Client: A phenylalanine sits on a loop of my target, a JAB domain-containing protein from Bacillaceae, right beside an arginine. The site also takes in a helix, some strands and other loops.

The target is: MNFNINPLGVIKISDNVLSKFQQYYQTEKGDSEAGGVLMGRFIRFSHDVVVDHITTPMNRDIRKRCFFKKNRDDHQKVIQAIWEESKGTCNYLGEWHTHPERHPTPSGHDIKEWKRVLRNTKCDSNELFFVIVGTESIGVWVGFRTNLELQKLTRS

My starting minibinder is: VFVQHFNALYALKEDLKEALKGVKDKEEAKKKVEFVVKIFLERYHLPWFSKDELSEEIEKIVEEVVKELGLEEYKEELKELVKKLVRQ

Modelled complex:
Amino acid sequence: MNFNINPLGVIKISDNVLSKFQQYYQTEKGDSEAGGVLMGRFIRFSHDVVVDHITTPMNRDIRKRCFFKKNRDDHQKVIQAIWEESKGTCNYLGEWHTHPERHPTPSGHDIKEWKRVLRNTKCDSNELFFVIVGTESIGVWVGFRTNLELQKLTRS
Amino acid sequence: VFVQHFNALYALKEDLKEALKGVKDKEEAKKKVEFVVKIFLERYHLPWFSKDELSEEIEKIVEEVVKELGLEEYKEELKELVKKLVRQ
């Protein structure tokens, strides 16, 4: 599944990642919010990005119907392990979470959290990606660390 | 928040080496350097460098790569191109 990054790039969500998102759809009344981190590759000689891996809810995460808080240390260990296993090619790309609505839009809390992540994350990347998984569609946003701006990406 | 650093300048050097392999003339070299450096400047946020410091680091990498590939005759023009790209 591909989304356009203005002006020249594409972010691809790999099929294995899409299959994992599907396991966490909030389709039932009691389903808790899920989330994790996005990891993947910057493609050489292009503006393209591929999401190869995600983390998923872990035992020490906090999950409610409309709230998900990652245990930082547990997800950080996975980020480090995958980066080492890939010999530095699979990087932290941003974060994902679920919404119970069909076509997700970010809340005011989501926007504030995304800007906090853009401001405070310790990485070389200028762009970070944020994914909201609805029950019928996926929304993808890019955030820029240089100016804290967010843009919704169009599916291609 | 999470922590991950990778060596953005090392990645730039490897990309420039690959892009400049087999380059036949100055105009091809300039197009390749512009393409690779523009992507680098958009992809990475390195706030611990001033613009002048970042330009100097990229210029050093270009100098090393052209020397390694036998393209030293293009060195000064490529370094001037880098200065312009970083200041934009």

Consultant: That pair is target F45 and R44, which the binder's first two helices meet, while its N-terminal loop runs along target K122. The structures and outcomes here all come from prediction, not experiment.

Client: Hypothetically, would F2E/Q4I/H45K make binding worse or better?

Consultant: Far worse, as predicted, with no reliable complex. All three are loop positions. Binder F2 nestles among target V37, I79 and Y92, where a charge seems ill-suited. Isoleucine lacks Q4's amide for bonding to target Y92's backbone, and lysine replaces a ring lying against target R145.

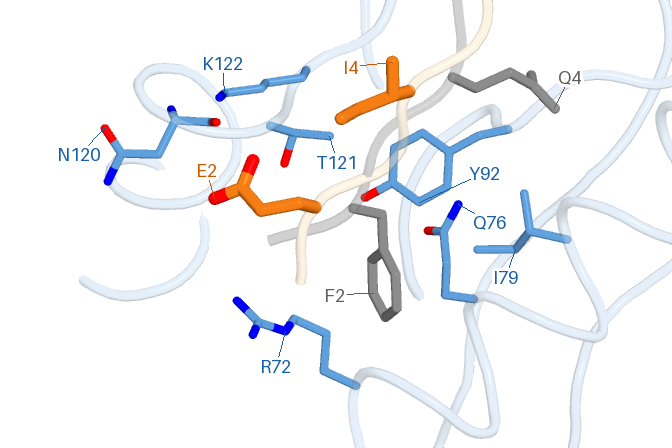
F2E/Q4I near target I79, Y92 and K122, with old side chains gray, new ones orange and target residues blue. In every panel, a dashed line is a polar contact in that particular model; the discussion ignores those that don't recur across predictions.

Client: Does D15N/V36S/I39V undermine what the starting design does well?

Consultant: Yes, severely, and no convincing pose is predicted. In the first helix, D15 gives up the charge that pairs with target R44. In the second, V36 and I39 both shrink, plausibly leaving target F45 with less hydrophobic cover.

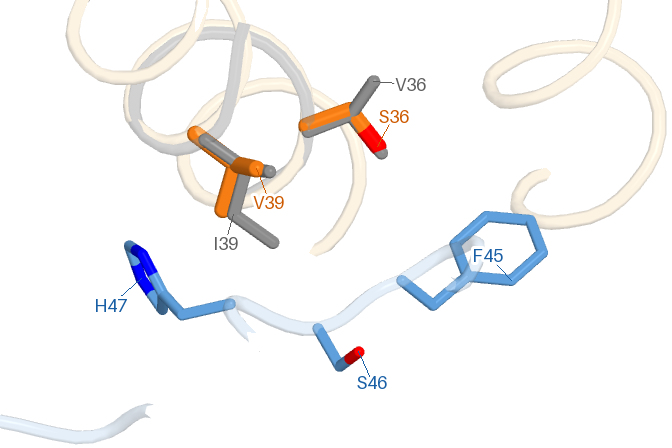
I39V/V36S beside target F45, S46 and H47.

Client: Does Q4F/H5L/L46E make the binder stick better?

Consultant: No, predicted binding is far worse, and the placement uncertain. Phenylalanine cannot make Q4's side-chain hydrogen bond, while neighboring H5 only grazes the target. L46 rests on target D124, so a glutamate there may be repelled.

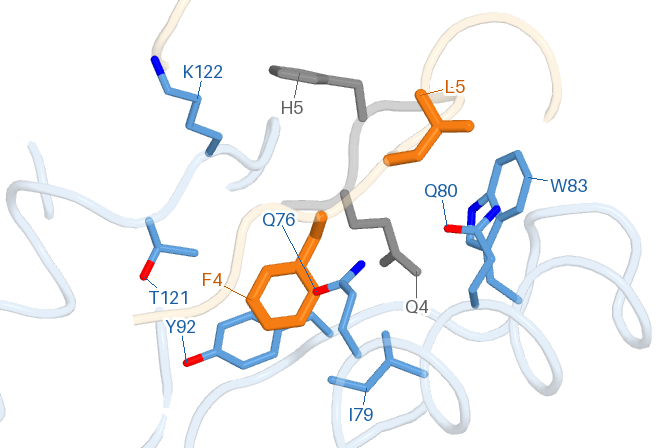
Q4F/H5L near target W83, Y92 and K122.

Client: Give a verdict on F6I/A8N/L46I: tighter, looser or the same?

Consultant: Much looser in the prediction, without a dependable pose. Loop residues F6 and L46, and A8 in the first helix, all touch target D124. New shapes may fit poorly around it, but no single culprit stands out.

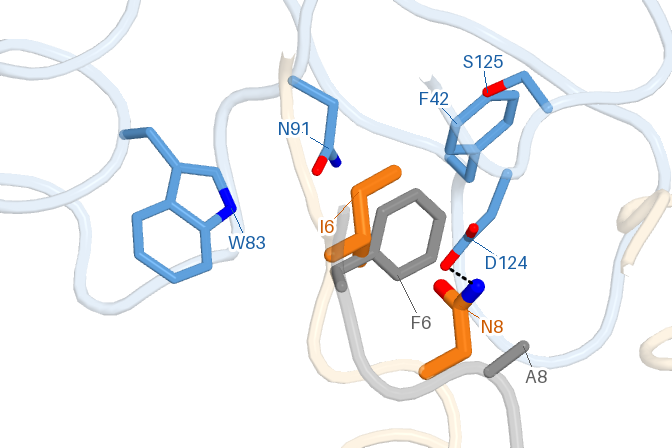
F6I/A8N near target N91, D124 and S125.

Client: Would V1Q/E42H/E59Q be expected to weaken binding or strengthen it?

Consultant: Strengthen it, by the prediction. Terminal Q1 keeps V1's backbone bond to target R72 and adds one to N120. In the second helix, H42 trades a hydrogen bond to target H47 for packing and bonds to target E127, an acid that may prefer histidine to glutamate. Q59, in the third helix, makes no lasting contact. The credit cannot be divided, and all three carry forward as the current lead.

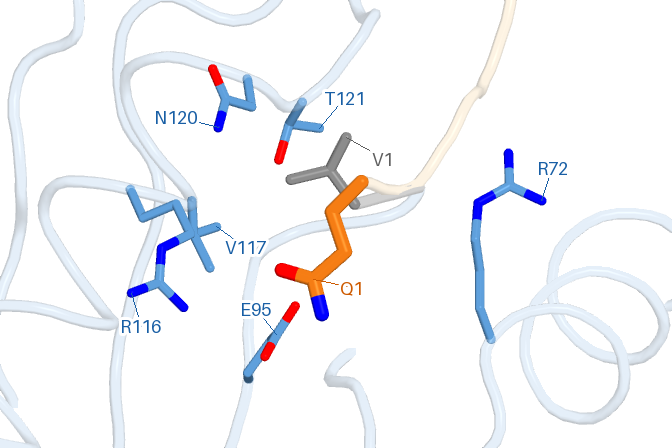
V1Q near target R72, N120 and T121.

Client: Does V3A/D15E/A19L undermine the current lead?

Consultant: No, it is predicted to keep pace, so the lead stays. In the N-terminal loop, A3 retains V3's backbone bond to target Q76 and its contact with K122. In the first helix, L19 meets target F45 as alanine does. The salt bridge to target R44 passes from binder position 15 to E18, perhaps compensating.

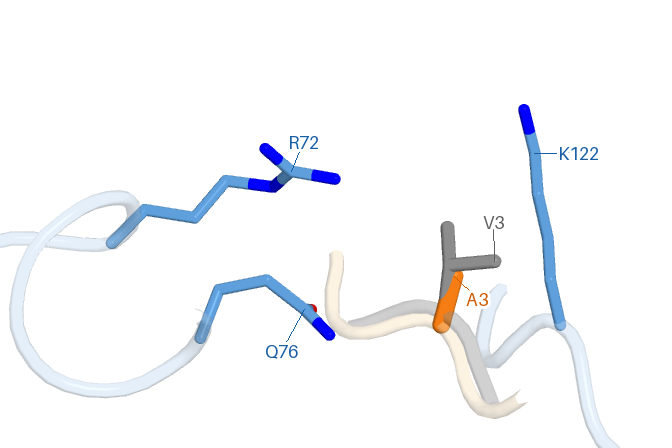
V3A beside target R72, Q76 and K122.

Client: Does Q4L/A19Y/R43Y improve the grip?

Consultant: No, the predicted grip is far weaker, with no trustworthy pose. Leucine forfeits Q4's side-chain bonds to target N91 and Y92. R43, in the second helix, lies on target F42 and bonds to S46's backbone, a reach tyrosine may not match. Position 19 also gains bulk beside target F45.

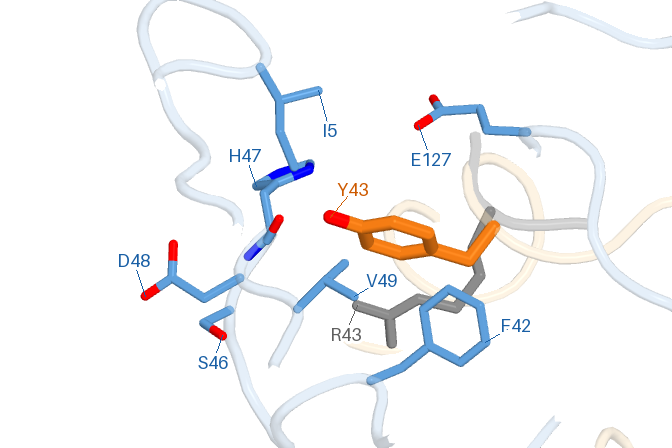
R43Y near target F42, S46 and D48.

Client: Your verdict on F2L/E14I/R43Y?

Consultant: Far looser, as modelled, and no clear complex emerges. Leucine removes F2's ring from its pocket, and R43's polar tip goes again. E14, in the first helix, bonds to target R44 through its backbone, so isoleucine's effect is harder to read.

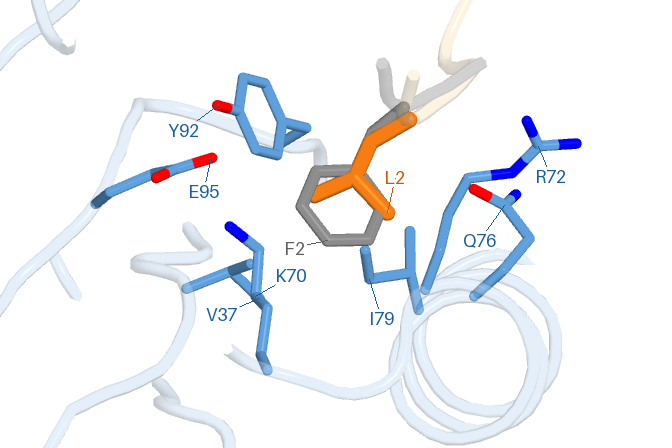
F2L among target V37, I79 and Y92.

Client: Hypothetically, is F35Y/R43K/Y44D worse or better?

Consultant: Far worse by prediction, with the pose unresolved. Lysine keeps R43's charge but lacks its broad hydrogen-bonding head. Aspartate at loop position 44 puts an acid where tyrosine touches target D124, inviting repulsion. F35, in the second helix, gains a hydroxyl near target F45.

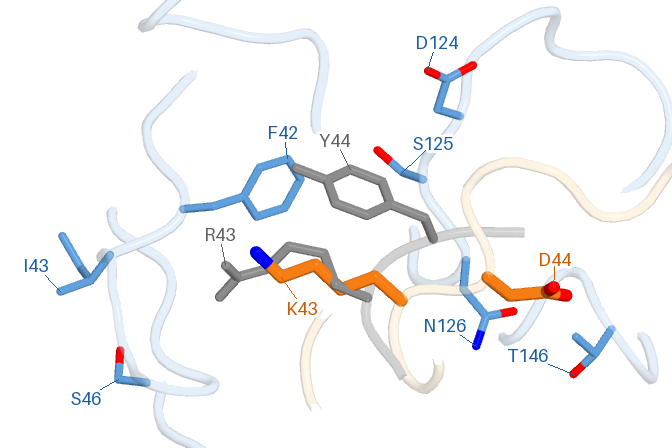
R43K/Y44D laid onto the earlier design's pose, near target F42, S46 and D124.

Client: Does F2L/H5F/H45Q undercut the lead's strengths?

Consultant: Yes, predicted binding drops sharply. L2 still touches target Q76, I79 and Y92 but loses V37, K70, R72, H75 and E95, suggesting an underfilled pocket. Q45 keeps the backbone bond to target D124 but loses R145. F5 gains packing on target W83, apparently too little to compensate.

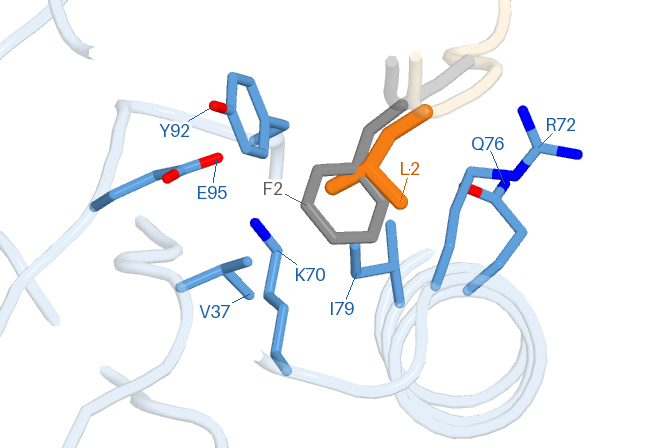
F2L near target V37, K70, R72 and Y92.

Client: Does F2Y/F6L/A19K make it stick better?

Consultant: No, predicted binding stays roughly level, and the lead stands. Y2 keeps nearly all of phenylalanine's contacts, consistent with a pocket suited to an aromatic ring. L6 holds on to target N91 and D124 and adds F42 and S125. K19 still meets target F45, probably through its hydrocarbon stem.

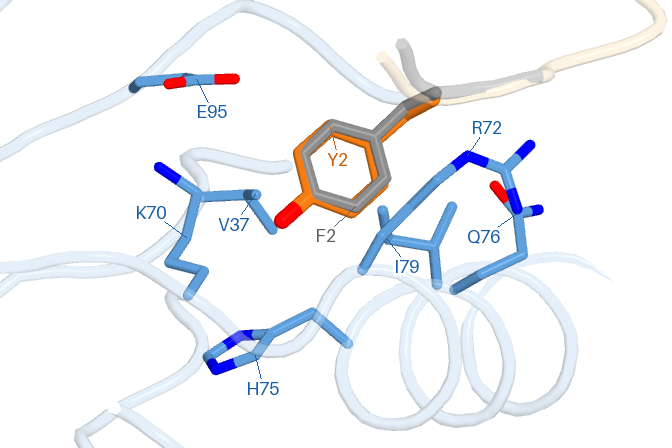
F2Y among target V37, H75 and I79.

Client: Tighter, looser or the same with H42Y/R43P/W48E?

Consultant: Much looser, says the prediction, with no settled pose. Proline removes R43's side-chain bonding and its backbone NH, and may distort the helix where it pairs with target N126. Tyrosine may not reproduce H42's bond to target E127. Loop residue W48, which only brushes target D124, becomes another nearby acid.

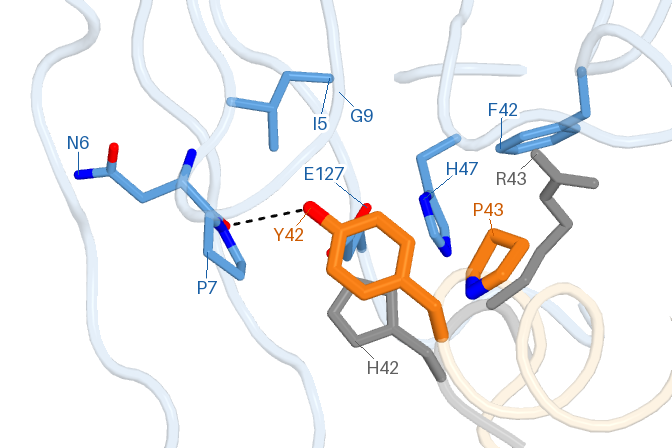
R43P/H42Y near target F42, H47 and E127.

Client: Would V3W/E14V/I39R hurt or help?

Consultant: It is predicted to hurt badly, leaving no credible complex. Tryptophan may crowd V3's place by target Q76 and K122. Arginine brings a long, charged chain where I39 fits against target F45, S46 and H47. E14's contact is through its backbone, so valine's role is unclear.

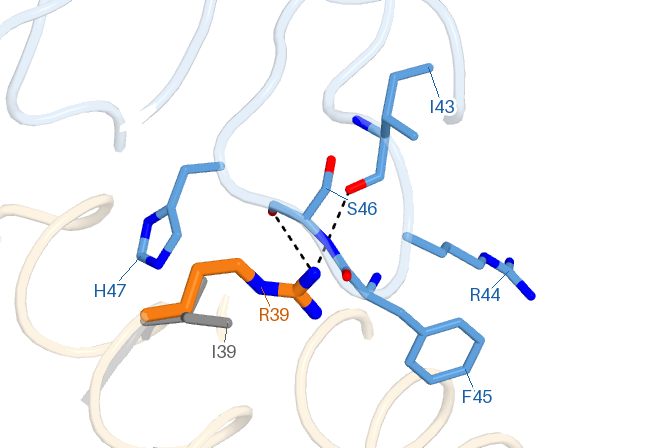
I39R beside target F45, S46 and H47.

Client: Does Q1N/Q4N/E18Y undermine the lead?

Consultant: Yes, predicted binding is weaker. The shorter N4 keeps its bond to target Y92's backbone but loses the W83 contact and the N91 hydrogen bond, so length seems to matter. N1 swaps a bond to target N120 for one to R116. In the first helix, Y18 still touches target R44 and F45, but without a complementary charge.

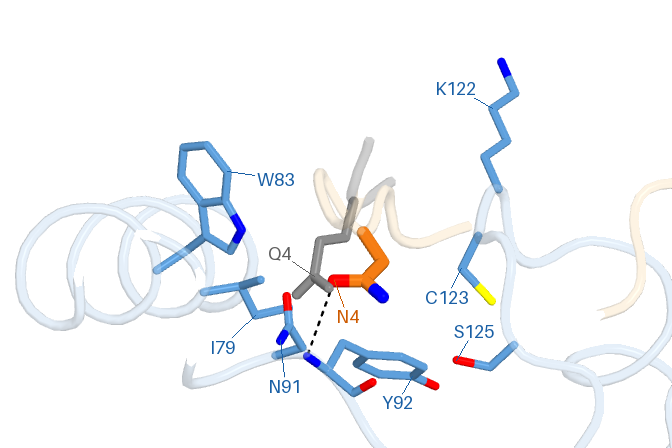
Q4N near target W83, N91 and Y92.

Client: Does H5P/D15N/F35L give a better hold?

Consultant: Yes, predicted binding improves. P5 settles against target W83, which histidine only skims, and binder N7 now touches W83 and bonds to target G88's backbone. Proline may steady this loop. N15 replaces the salt bridge to target R44 with a hydrogen bond, and L35 largely withdraws from target F45. All three carry into the new lead, with none individually credited. D15N is evidently tolerable here, which points toward V36S/I39V in its earlier design.

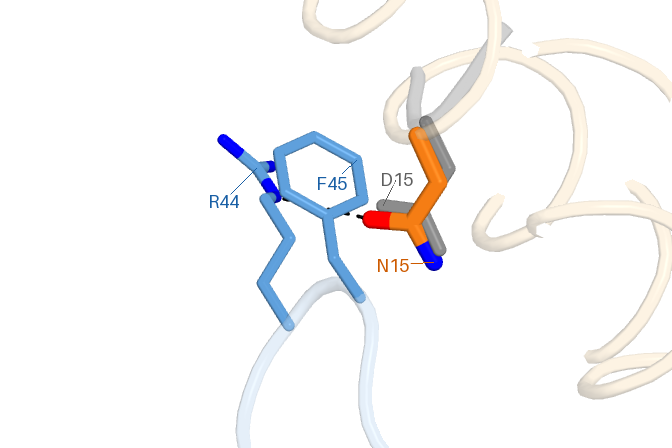
D15N beside target R44 and F45.

Client: What is the call on V3L/A8G/E18P?

Consultant: Far looser than the new lead, as computed. P18 loses the salt bridge that E18 makes with target R44 in this lead. G8 keeps its backbone bond to target D124 but loses the packing. Both substitutions could destabilize the first helix. L3 retains valine's contacts.

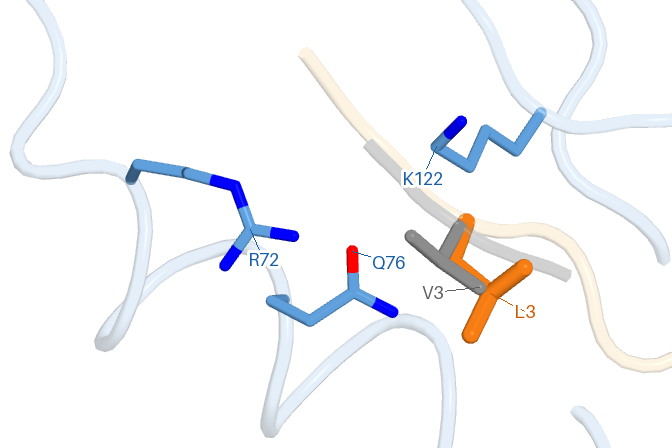
V3L beside target R72, Q76 and K122.

Client: Hypothetically, does E18M/A19L/L46Y bind worse or better?

Consultant: Far worse, by prediction. M18 still touches target R44 and F45 but cannot form the salt bridge. L19 stays on F45, and Y46 makes fuller contact with target D124 than leucine does. A19L appears earlier in a design that holds level, so the lost charge is a suspect, though the contacts hardly explain so large a drop.

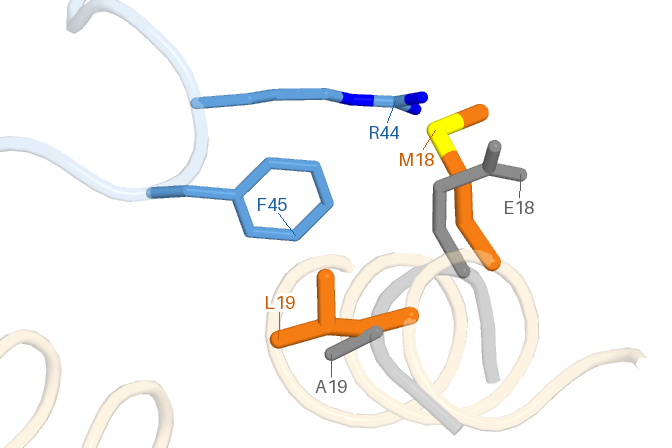
E18M/A19L beside target R44 and F45.

Client: Does Q1R/V3Y/Y44E undermine the current lead?

Consultant: Yes, heavily, and no reliable pose is predicted. Arginine at position 1 adds positive charge near target R72, tyrosine may crowd position 3, and E44 again sets an acid beside target D124.

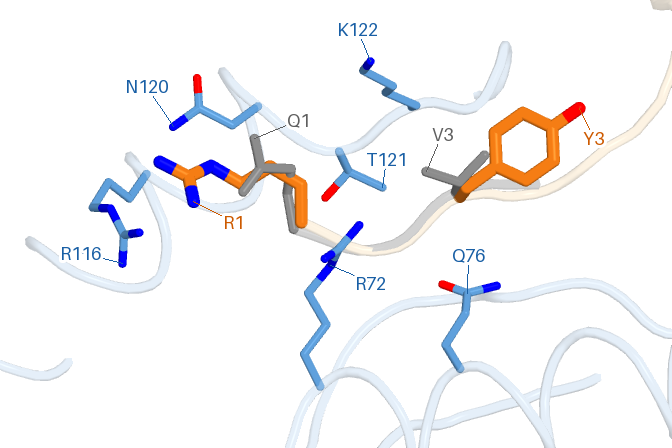
Q1R/V3Y near target R72, Q76 and K122.

Client: Which design comes out best overall?

Consultant: The one combining V1Q/E42H/E59Q with H5P/D15N/F35L. It is predicted to bind far better than the start, with a confidently modelled interface.

Its sequence is: QFVQPFNALYALKENLKEALKGVKDKEEAKKKVELVVKIFLHRYHLPWFSKDELSEEIQKIVEEVVKELGLEEYKEELKELVKKLVRQ

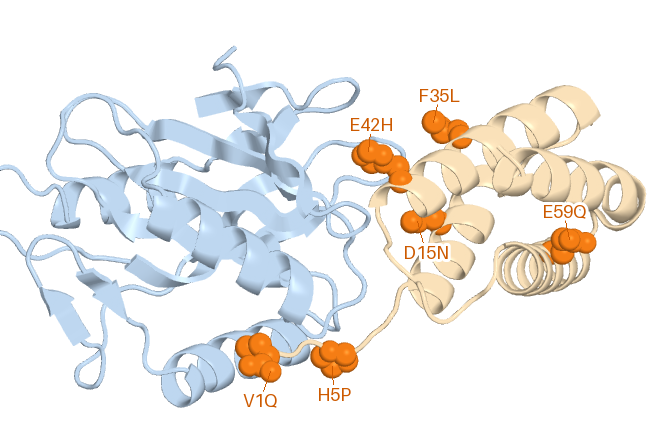
The whole final complex, with the target pale blue, the binder pale orange and side chains differing from the start as orange spheres.

Client: What does this target want from a binder?

Consultant: Since the substitutions come in groups, each preference is an inference. The predictions favor an N-terminal loop whose backbone pairs with target K122. It carries an aromatic ring at position 2 for the pocket around target V37, I79 and Y92, a small residue at 3, and glutamine at 4 to reach target N91 and Y92. Glutamine at 1 and proline at 5, against target W83, belong to the improved designs.

Around target F45, the predictions favor hydrophobic V36 and I39 from the binder, with glutamate at 18 and a hydrogen-bonding partner at 15 for target R44. Position 19 is more forgiving, accepting leucine or lysine. Binder H42, R43 and H45 complete the interface, with side chains meeting target E127, F42 and R145 respectively, and backbones bonding to target N126 and D124.

The predictions argue against losing the ring at 2, adding bulk at 3, replacing Q4, E18 or R43, introducing proline within the contacting helices, and placing acids beside target D124.